# Reading a nanobody's interface with peroxiredoxin OsmC

The starting design is a nanobody that lies across strands of its target, peroxiredoxin OsmC, using CDR1, CDR2 and framework residues, while CDR3 reaches a helix.

Target sequence: MKFTRNANANWKGTGMEGKGTITTQSTTLNKAQLSFKTRFAEGVGTNPEELVAAAHAGCFTMQLSFLLSEAGFVPEDLNTIAKVTFEDGTITLITLELTGVVPGITTEDFEKTAQKAKEICPISKLLNTEIALNVSLLS

Starting nanobody: QVQLQESGGGLVQAGGSLRLSCAVSGIIFSTYIMYWYRQAPGKQRELVAIIGTRGSTEYADSAKGRFTISRDNTKNTVYLQMDNLKPEDTAVYYCNAERRDRKYWGQGTQVTVSS

Predicted structure:
Amino acid sequence: MKFTRNANANWKGTGMEGKGTITTQSTTLNKAQLSFKTRFAEGVGTNPEELVAAAHAGCFTMQLSFLLSEAGFVPEDLNTIAKVTFEDGTITLITLELTGVVPGITTEDFEKTAQKAKEICPISKLLNTEIALNVSLLS
Amino acid sequence: QVQLQESGGGLVQAGGSLRLSCAVSGIIFSTYIMYWYRQAPGKQRELVAIIGTRGSTEYADSAKGRFTISRDNTKNTVYLQMDNLKPEDTAVYYCNAERRDRKYWGQGTQVTVSS
Repeated sequence: MKFTRNANANWKGTGMEGKGTITTQSTTLNKAQLSFKTRFAEGVGTNPEELVAAAHAGCFTMQLSFLLSEAGFVPEDLNTIAKVTFEDGTITLITLELTGVVPGITTEDFEKTAQKAKEICPISKLLNTEIALNVSLLS
Repeated sequence: QVQLQESGGGLVQAGGSLRLSCAVSGIIFSTYIMYWYRQAPGKQRELVAIIGTRGSTEYADSAKGRFTISRDNTKNTVYLQMDNLKPEDTAVYYCNAERRDRKYWGQGTQVTVSS
């Protein structure tokens, strides 16, 4: 299966004082604010680092749900927090913190399945950044 | 054969400090992400700290500001400096090493914080 997704960025002015927007194909982001402050300080808007975190959390969680379904489990809840660490001009670490409610699965099998989801999800394969995984099973 | 050996646990009064060590053999230590976890009696094992192969760190909320993870790749050892200890920090502390689909666990070291 082959498909393309697109997004658009616009920018006016200097890097420090300019203003920009990001729009996604679906318009879930629609001229979302982007600036020096939204990326490197406490401005209201979005930034590339949180968008990477959102993409990775979504990709990982969906991949995990598919793997659990293949193993015969139906998750009641999967919650993933992705933390993208930026330092010295580079993204140096992404931590995926997963909490699950998956009736009938053992902790061992849940951890193994989550580890596989981390390795094979398309966003993990795209990134040349260290990816750490913390797994909690509530049931 | 891969071995992870924790040490440095013990009994300490609240407000005190401990430094845990985990000596690692049987792997190329510098290529592994290192974790500290802890497990109190009757509770689930919980994350404490993470250190990447290039030194980036992340901490659980309960550890921020009090605990520091570090690594010395020349000694194949990861450390957890624990300051301002509280009775709630009482647990068995485990190190964990990860590279891709490989994860290895240590046997744990007991930390007991008396009030």

Numbering runs sequentially along each chain, not by an antibody scheme. The binder's Ile33, Tyr35 and Ile50 gather around target Ala132, and salt bridges link binder Arg45, Glu58 and Glu98 to target Glu111, Lys83 and Lys118, respectively.

All structures here are predicted, and each effect reflects a computed interface score, not a measurement. Each design is compared with the reference, the best design so far.

## 1. Thr53 to Ser

In CDR2, Thr53 rests against target Glu130 and hydrogen-bonds to it through both backbone and side chain. What does removing its methyl group do?

Prediction: Computed binding goes up, and this design becomes the reference. Ser53 keeps both hydrogen bonds without the packing contact, suggesting that a smaller residue fits more easily beside this target loop.

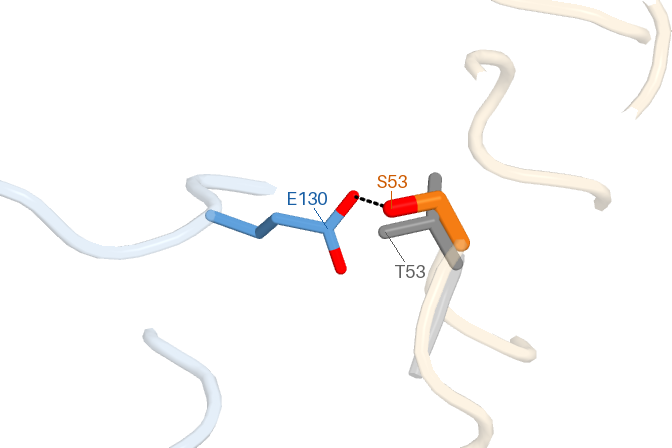
Thr53 to Ser, with the old side chain gray, the new one orange and target Glu130 blue. Here and below, any dashes link polar atoms that lie close in one sampled model; the text counts only contacts that most of the models share.

## 2. Arg100 to Lys

Arg100 in CDR3 hydrogen-bonds through its backbone to target Gln115. How does lysine compare?

Prediction: The two are about level by the score, so the reference stays. Lys100 makes the same backbone bond, which probably depends little on the side chain.

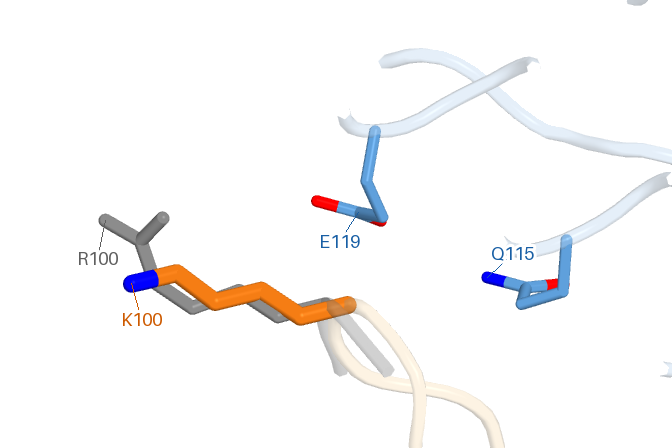
Arg100 to Lys, near target Gln115 and Glu119.

## 3. Tyr35 to Leu

Tyr35 in CDR1 lies against target Ala132 and hydrogen-bonds to the backbone of target Leu133. What happens with leucine here?

Prediction: The design is a far poorer predicted binder and is dropped. It has no reliable modelled placement, so the cause is uncertain, but leucine lacks both the ring and the hydroxyl.

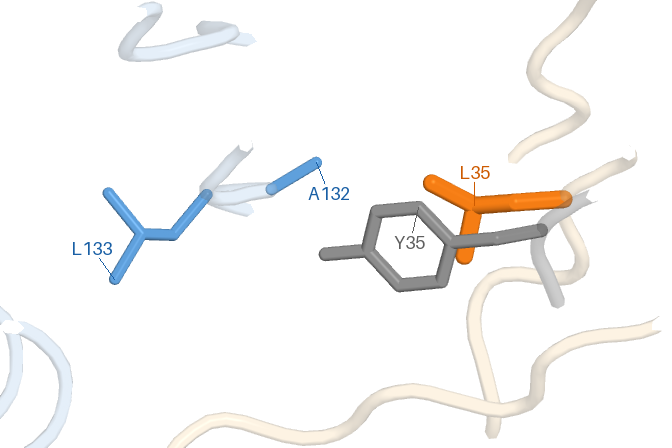
Tyr35 to Leu, with target Ala132 and Leu133.

## 4. Ile50 to Ser

In the reference, Ile50 of CDR2 nestles against target Thr95 and Ala132. How does a small polar residue fare?

Prediction: Computed binding goes down sharply, and Ile50 stays. No dependable binding arrangement emerges, plausibly because serine cannot fill the space with nonpolar surface.

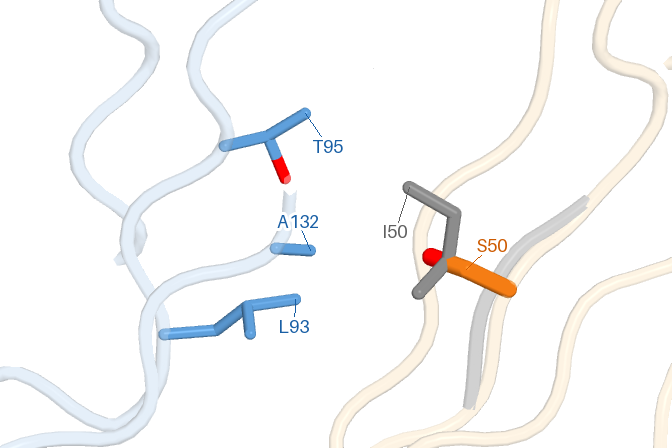
Ile50 to Ser, overlaid on the earlier design's pose, with target Leu93, Thr95 and Ala132.

## 5. Thr57 to Ile

Thr57 in CDR2 makes no consistent contact with the target. Does a more hydrophobic side chain matter?

Prediction: Computed binding is essentially unchanged, and the mutation is not kept. Ile57 also finds no lasting partner, which likely explains the indifference.

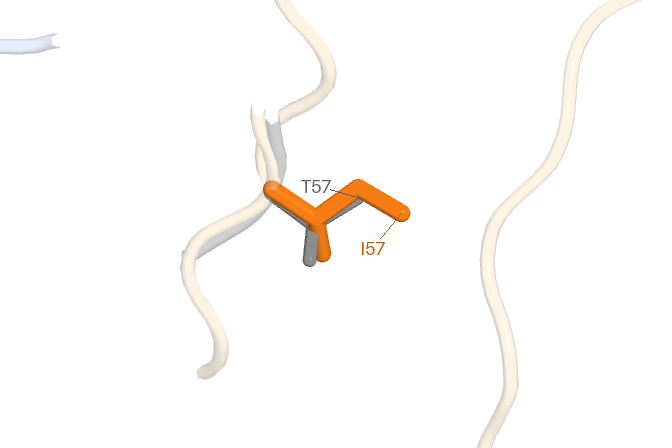
Thr57 to Ile, with no target residue near enough to draw.

## 6. Asp101 to Ala

In the reference, Asp101 of CDR3 only grazes target Gln115 and Glu119. What follows from removing its negative charge?

Prediction: The design is a comparable predicted binder, leaving the reference in place. Ala101 brushes the same residues, so any repulsion between the aspartate and Glu119 was probably minor.

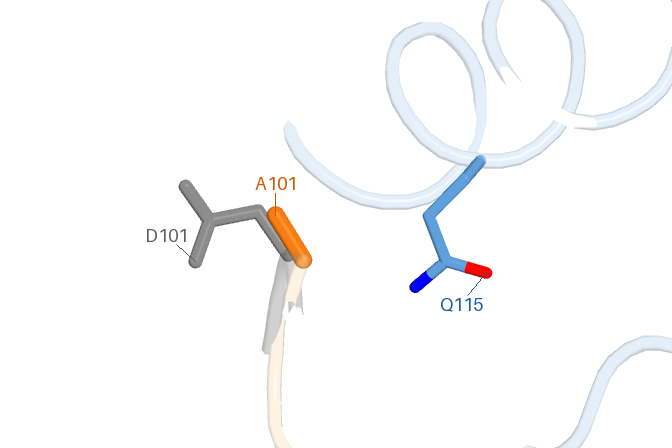
Asp101 to Ala, beside target Gln115.

## 7. Ser53 to Ile

Binder Ser53 holds target Glu130 through backbone and side-chain hydrogen bonds. What does branched, nonpolar isoleucine do?

Prediction: By the score, this design is far inferior, and Ser53 remains. The complex cannot be modelled with confidence. Isoleucine may crowd the loop, and its side chain offers the glutamate no hydrogen bond.

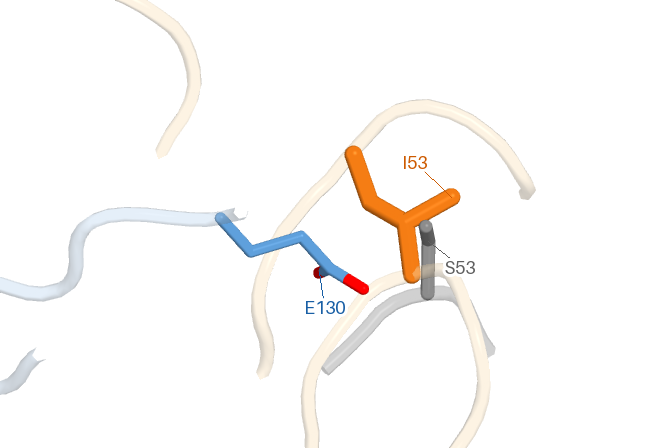
Ser53 to Ile, beside target Glu130.

## 8. Ser56 to Tyr

Ser56 in CDR2 hydrogen-bonds to target Glu87 and Thr92 and touches Leu93. How does a hydroxyl on a large ring compare?

Prediction: The result is a poorer predicted binder, which is set aside. Tyr56 leans on Glu87 and Thr92 without those bonds, and binder Glu58 loses its salt bridge to target Lys83. The ring may nudge CDR2 out of position.

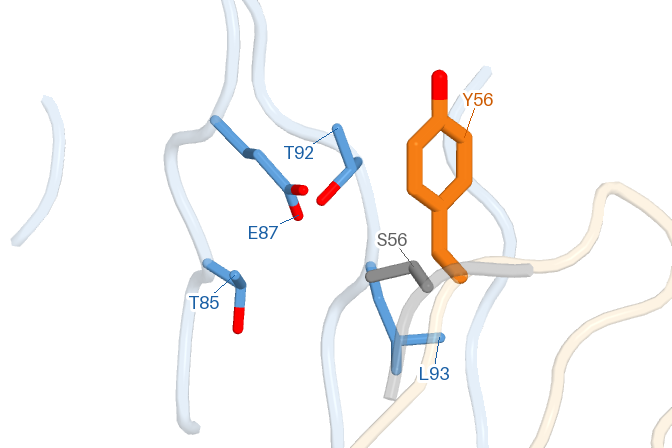
Ser56 to Tyr, among target Thr85, Glu87, Thr92 and Leu93.

## 9. Ser56 to Phe

The reference still has Ser56 bonded to target Glu87 and Thr92. What about a ring with no hydroxyl?

Prediction: Computed binding goes down steeply, so serine is retained. No trustworthy pose is found. Phenylalanine brings bulk like tyrosine's with no polar group, which probably suits this polar patch even less.

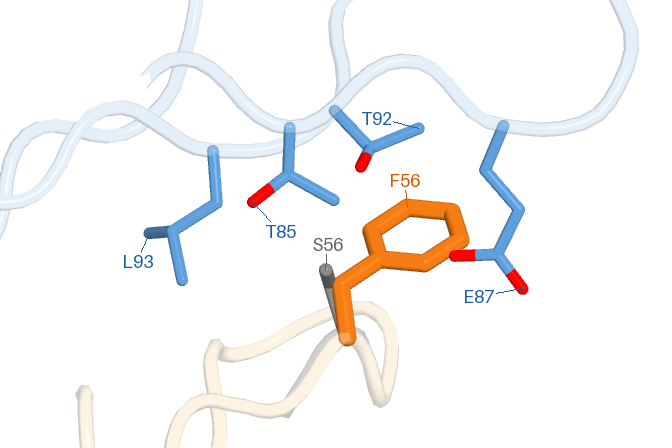
Ser56 to Phe, among target Thr85, Glu87, Thr92 and Leu93.

## 10. Ser53 to His

Binder Ser53 hydrogen-bonds to target Glu130, and histidine is a larger residue that can also donate such bonds. How does the swap turn out?

Prediction: It gives a much poorer predicted binder and is discarded. The placement is too uncertain to read contacts from, but together with isoleucine, this points to size as the likely problem.

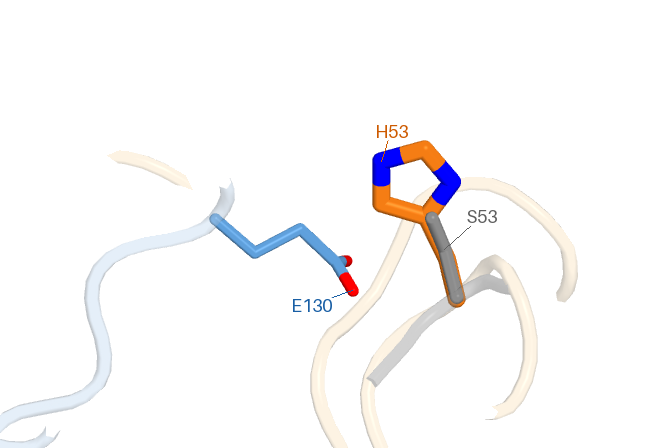
Ser53 to His, beside target Glu130.

## 11. Tyr35 to Phe

Binder Tyr35 covers target Ala132 and bonds to the Leu133 backbone. What happens when only its hydroxyl is removed?

Prediction: Computed binding holds about steady, and the reference keeps tyrosine. Phe35 still covers Ala132, while binder Glu98 now bonds to the Leu133 backbone. Binder Arg100 gains a salt bridge to target Glu119, and Arg45 loses its bridge to target Glu111. Set beside leucine, this suggests that the ring matters most, though the shifted contacts may compensate for the hydroxyl.

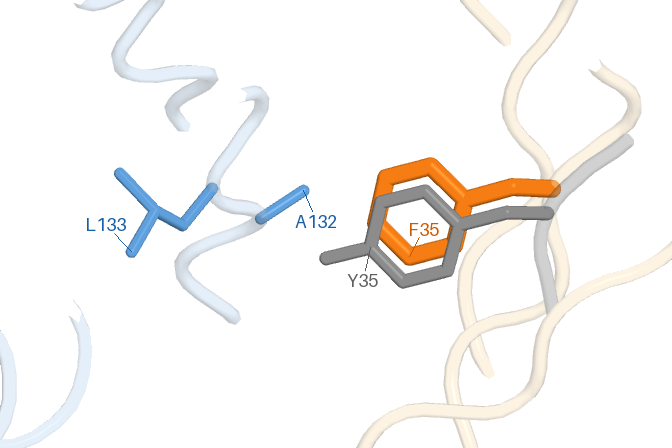
Tyr35 to Phe, with target Ala132 and Leu133.

## 12. Ser53 to Gly

Binder Ser53 engages target Glu130 with both hydroxyl and backbone. What if the side chain goes altogether?

Prediction: The design roughly ties with the reference by the score, so Ser53 stays. Gly53 keeps the backbone bond, implying that smallness counts for more here than the hydroxyl.

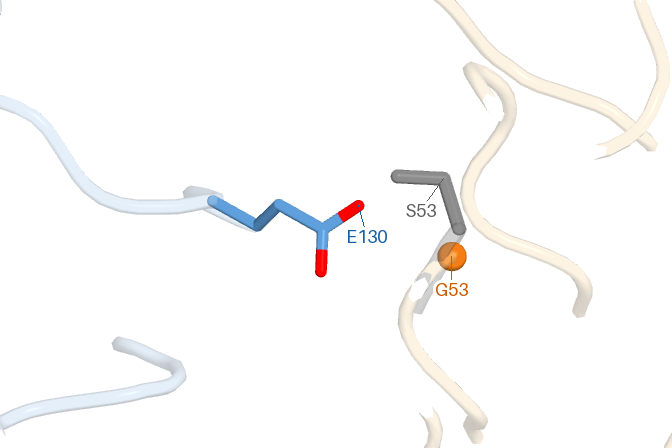
Ser53 to Gly, beside target Glu130.

## 13. Glu58 to Asp

Glu58 in CDR2 forms a salt bridge with target Lys83 and sits near the like charge of target Glu97. What does shortening it do?

Prediction: This is a better predicted binder and becomes the reference, carrying Ser53 and Asp58. The aspartate keeps the bridge, remains near Glu97 and adds a hydrogen bond to target Thr95, the likely source of the gain.

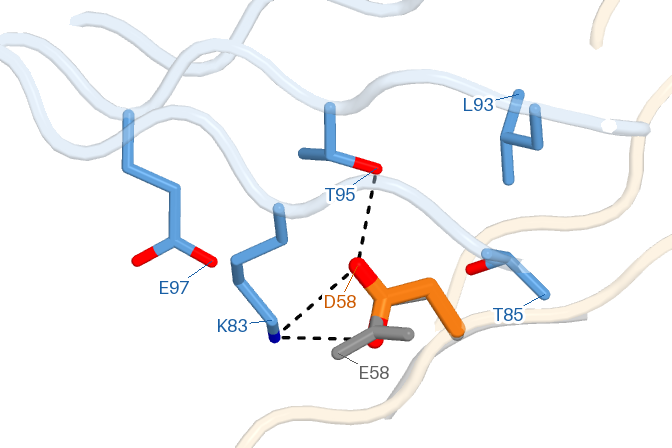
Glu58 to Asp, with target Lys83, Thr85, Leu93, Thr95 and Glu97.

## 14. Lys103 to Arg

Lys103 in CDR3 makes only glancing contact with target Gln115 and Leu133. How does arginine, with the same charge, compare?

Prediction: The design is superior by the score, and Arg103 joins the reference. It hydrogen-bonds to Gln115, and binder Glu98 now also presses against that residue. Arginine's longer reach and broad guanidinium group probably help it engage the helix.

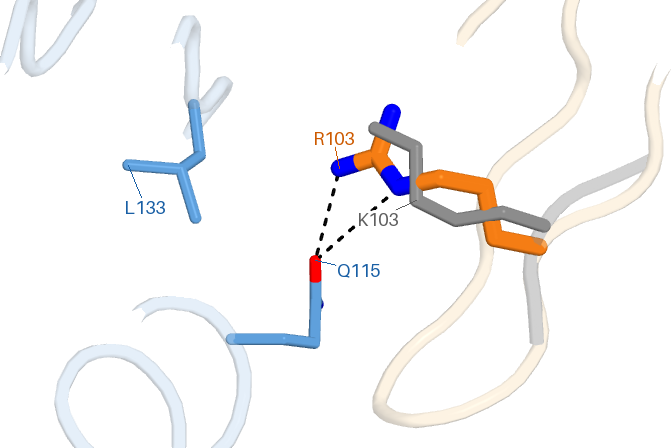
Lys103 to Arg, with target Gln115 and Leu133.

## 15. Ile50 to Tyr

Binder Ile50 sits against target Thr95 and Ala132. What does a large aromatic residue do there?

Prediction: Computed binding goes far down, and isoleucine is kept. The nanobody has no convincing modelled position. Since serine also fares badly, the site seems to suit a medium-sized nonpolar side chain.

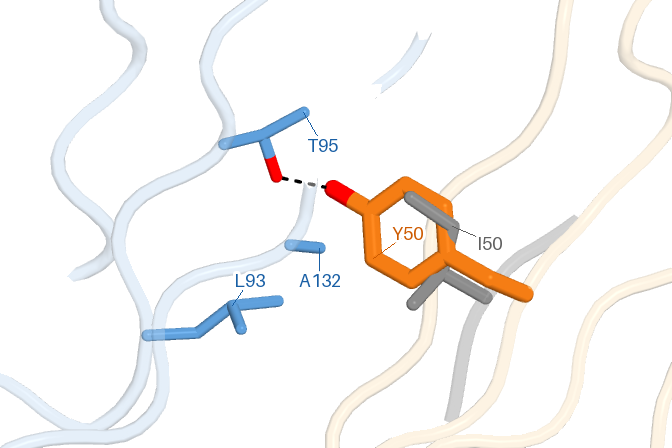
Ile50 to Tyr, with target Leu93, Thr95 and Ala132.

## What this target wants from a binder

The best design combines Thr53 to Ser, Glu58 to Asp and Lys103 to Arg. It is a far better predicted binder than the start, although its modelled interface is only moderately confident.

Final nanobody: QVQLQESGGGLVQAGGSLRLSCAVSGIIFSTYIMYWYRQAPGKQRELVAIIGSRGSTDYADSAKGRFTISRDNTKNTVYLQMDNLKPEDTAVYYCNAERRDRRYWGQGTQVTVSS

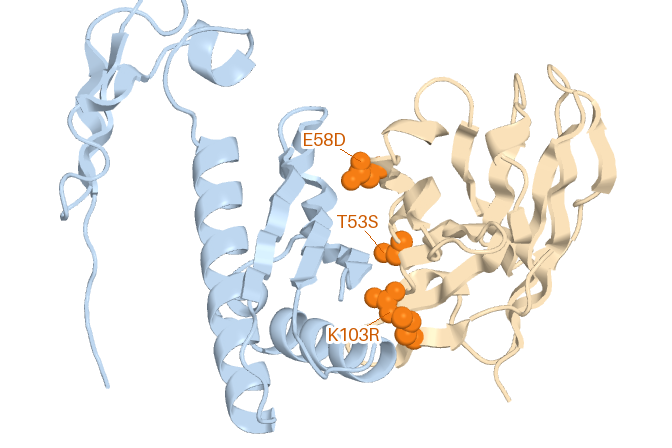
The whole final complex, with the target pale blue, the binder pale orange and the side chains that differ from the start as orange spheres.

Around target Ala132, the predictions favor an aromatic ring at binder position 35 and a mid-sized hydrophobic residue, isoleucine, at 50. Elsewhere in CDR2 they favor short side chains: serine or glycine at 53 beside target Glu130, serine at 56 for target Glu87 and Thr92, and aspartate at 58 for target Lys83 and Thr95. At the helix, they prefer arginine at 103, reaching target Gln115.

The mutations tried at binder positions 57, 100 and 101 make little computed difference. The predictions argue against losing the ring at 35, making 50 small and polar, and adding bulk at 50, 53 or 56.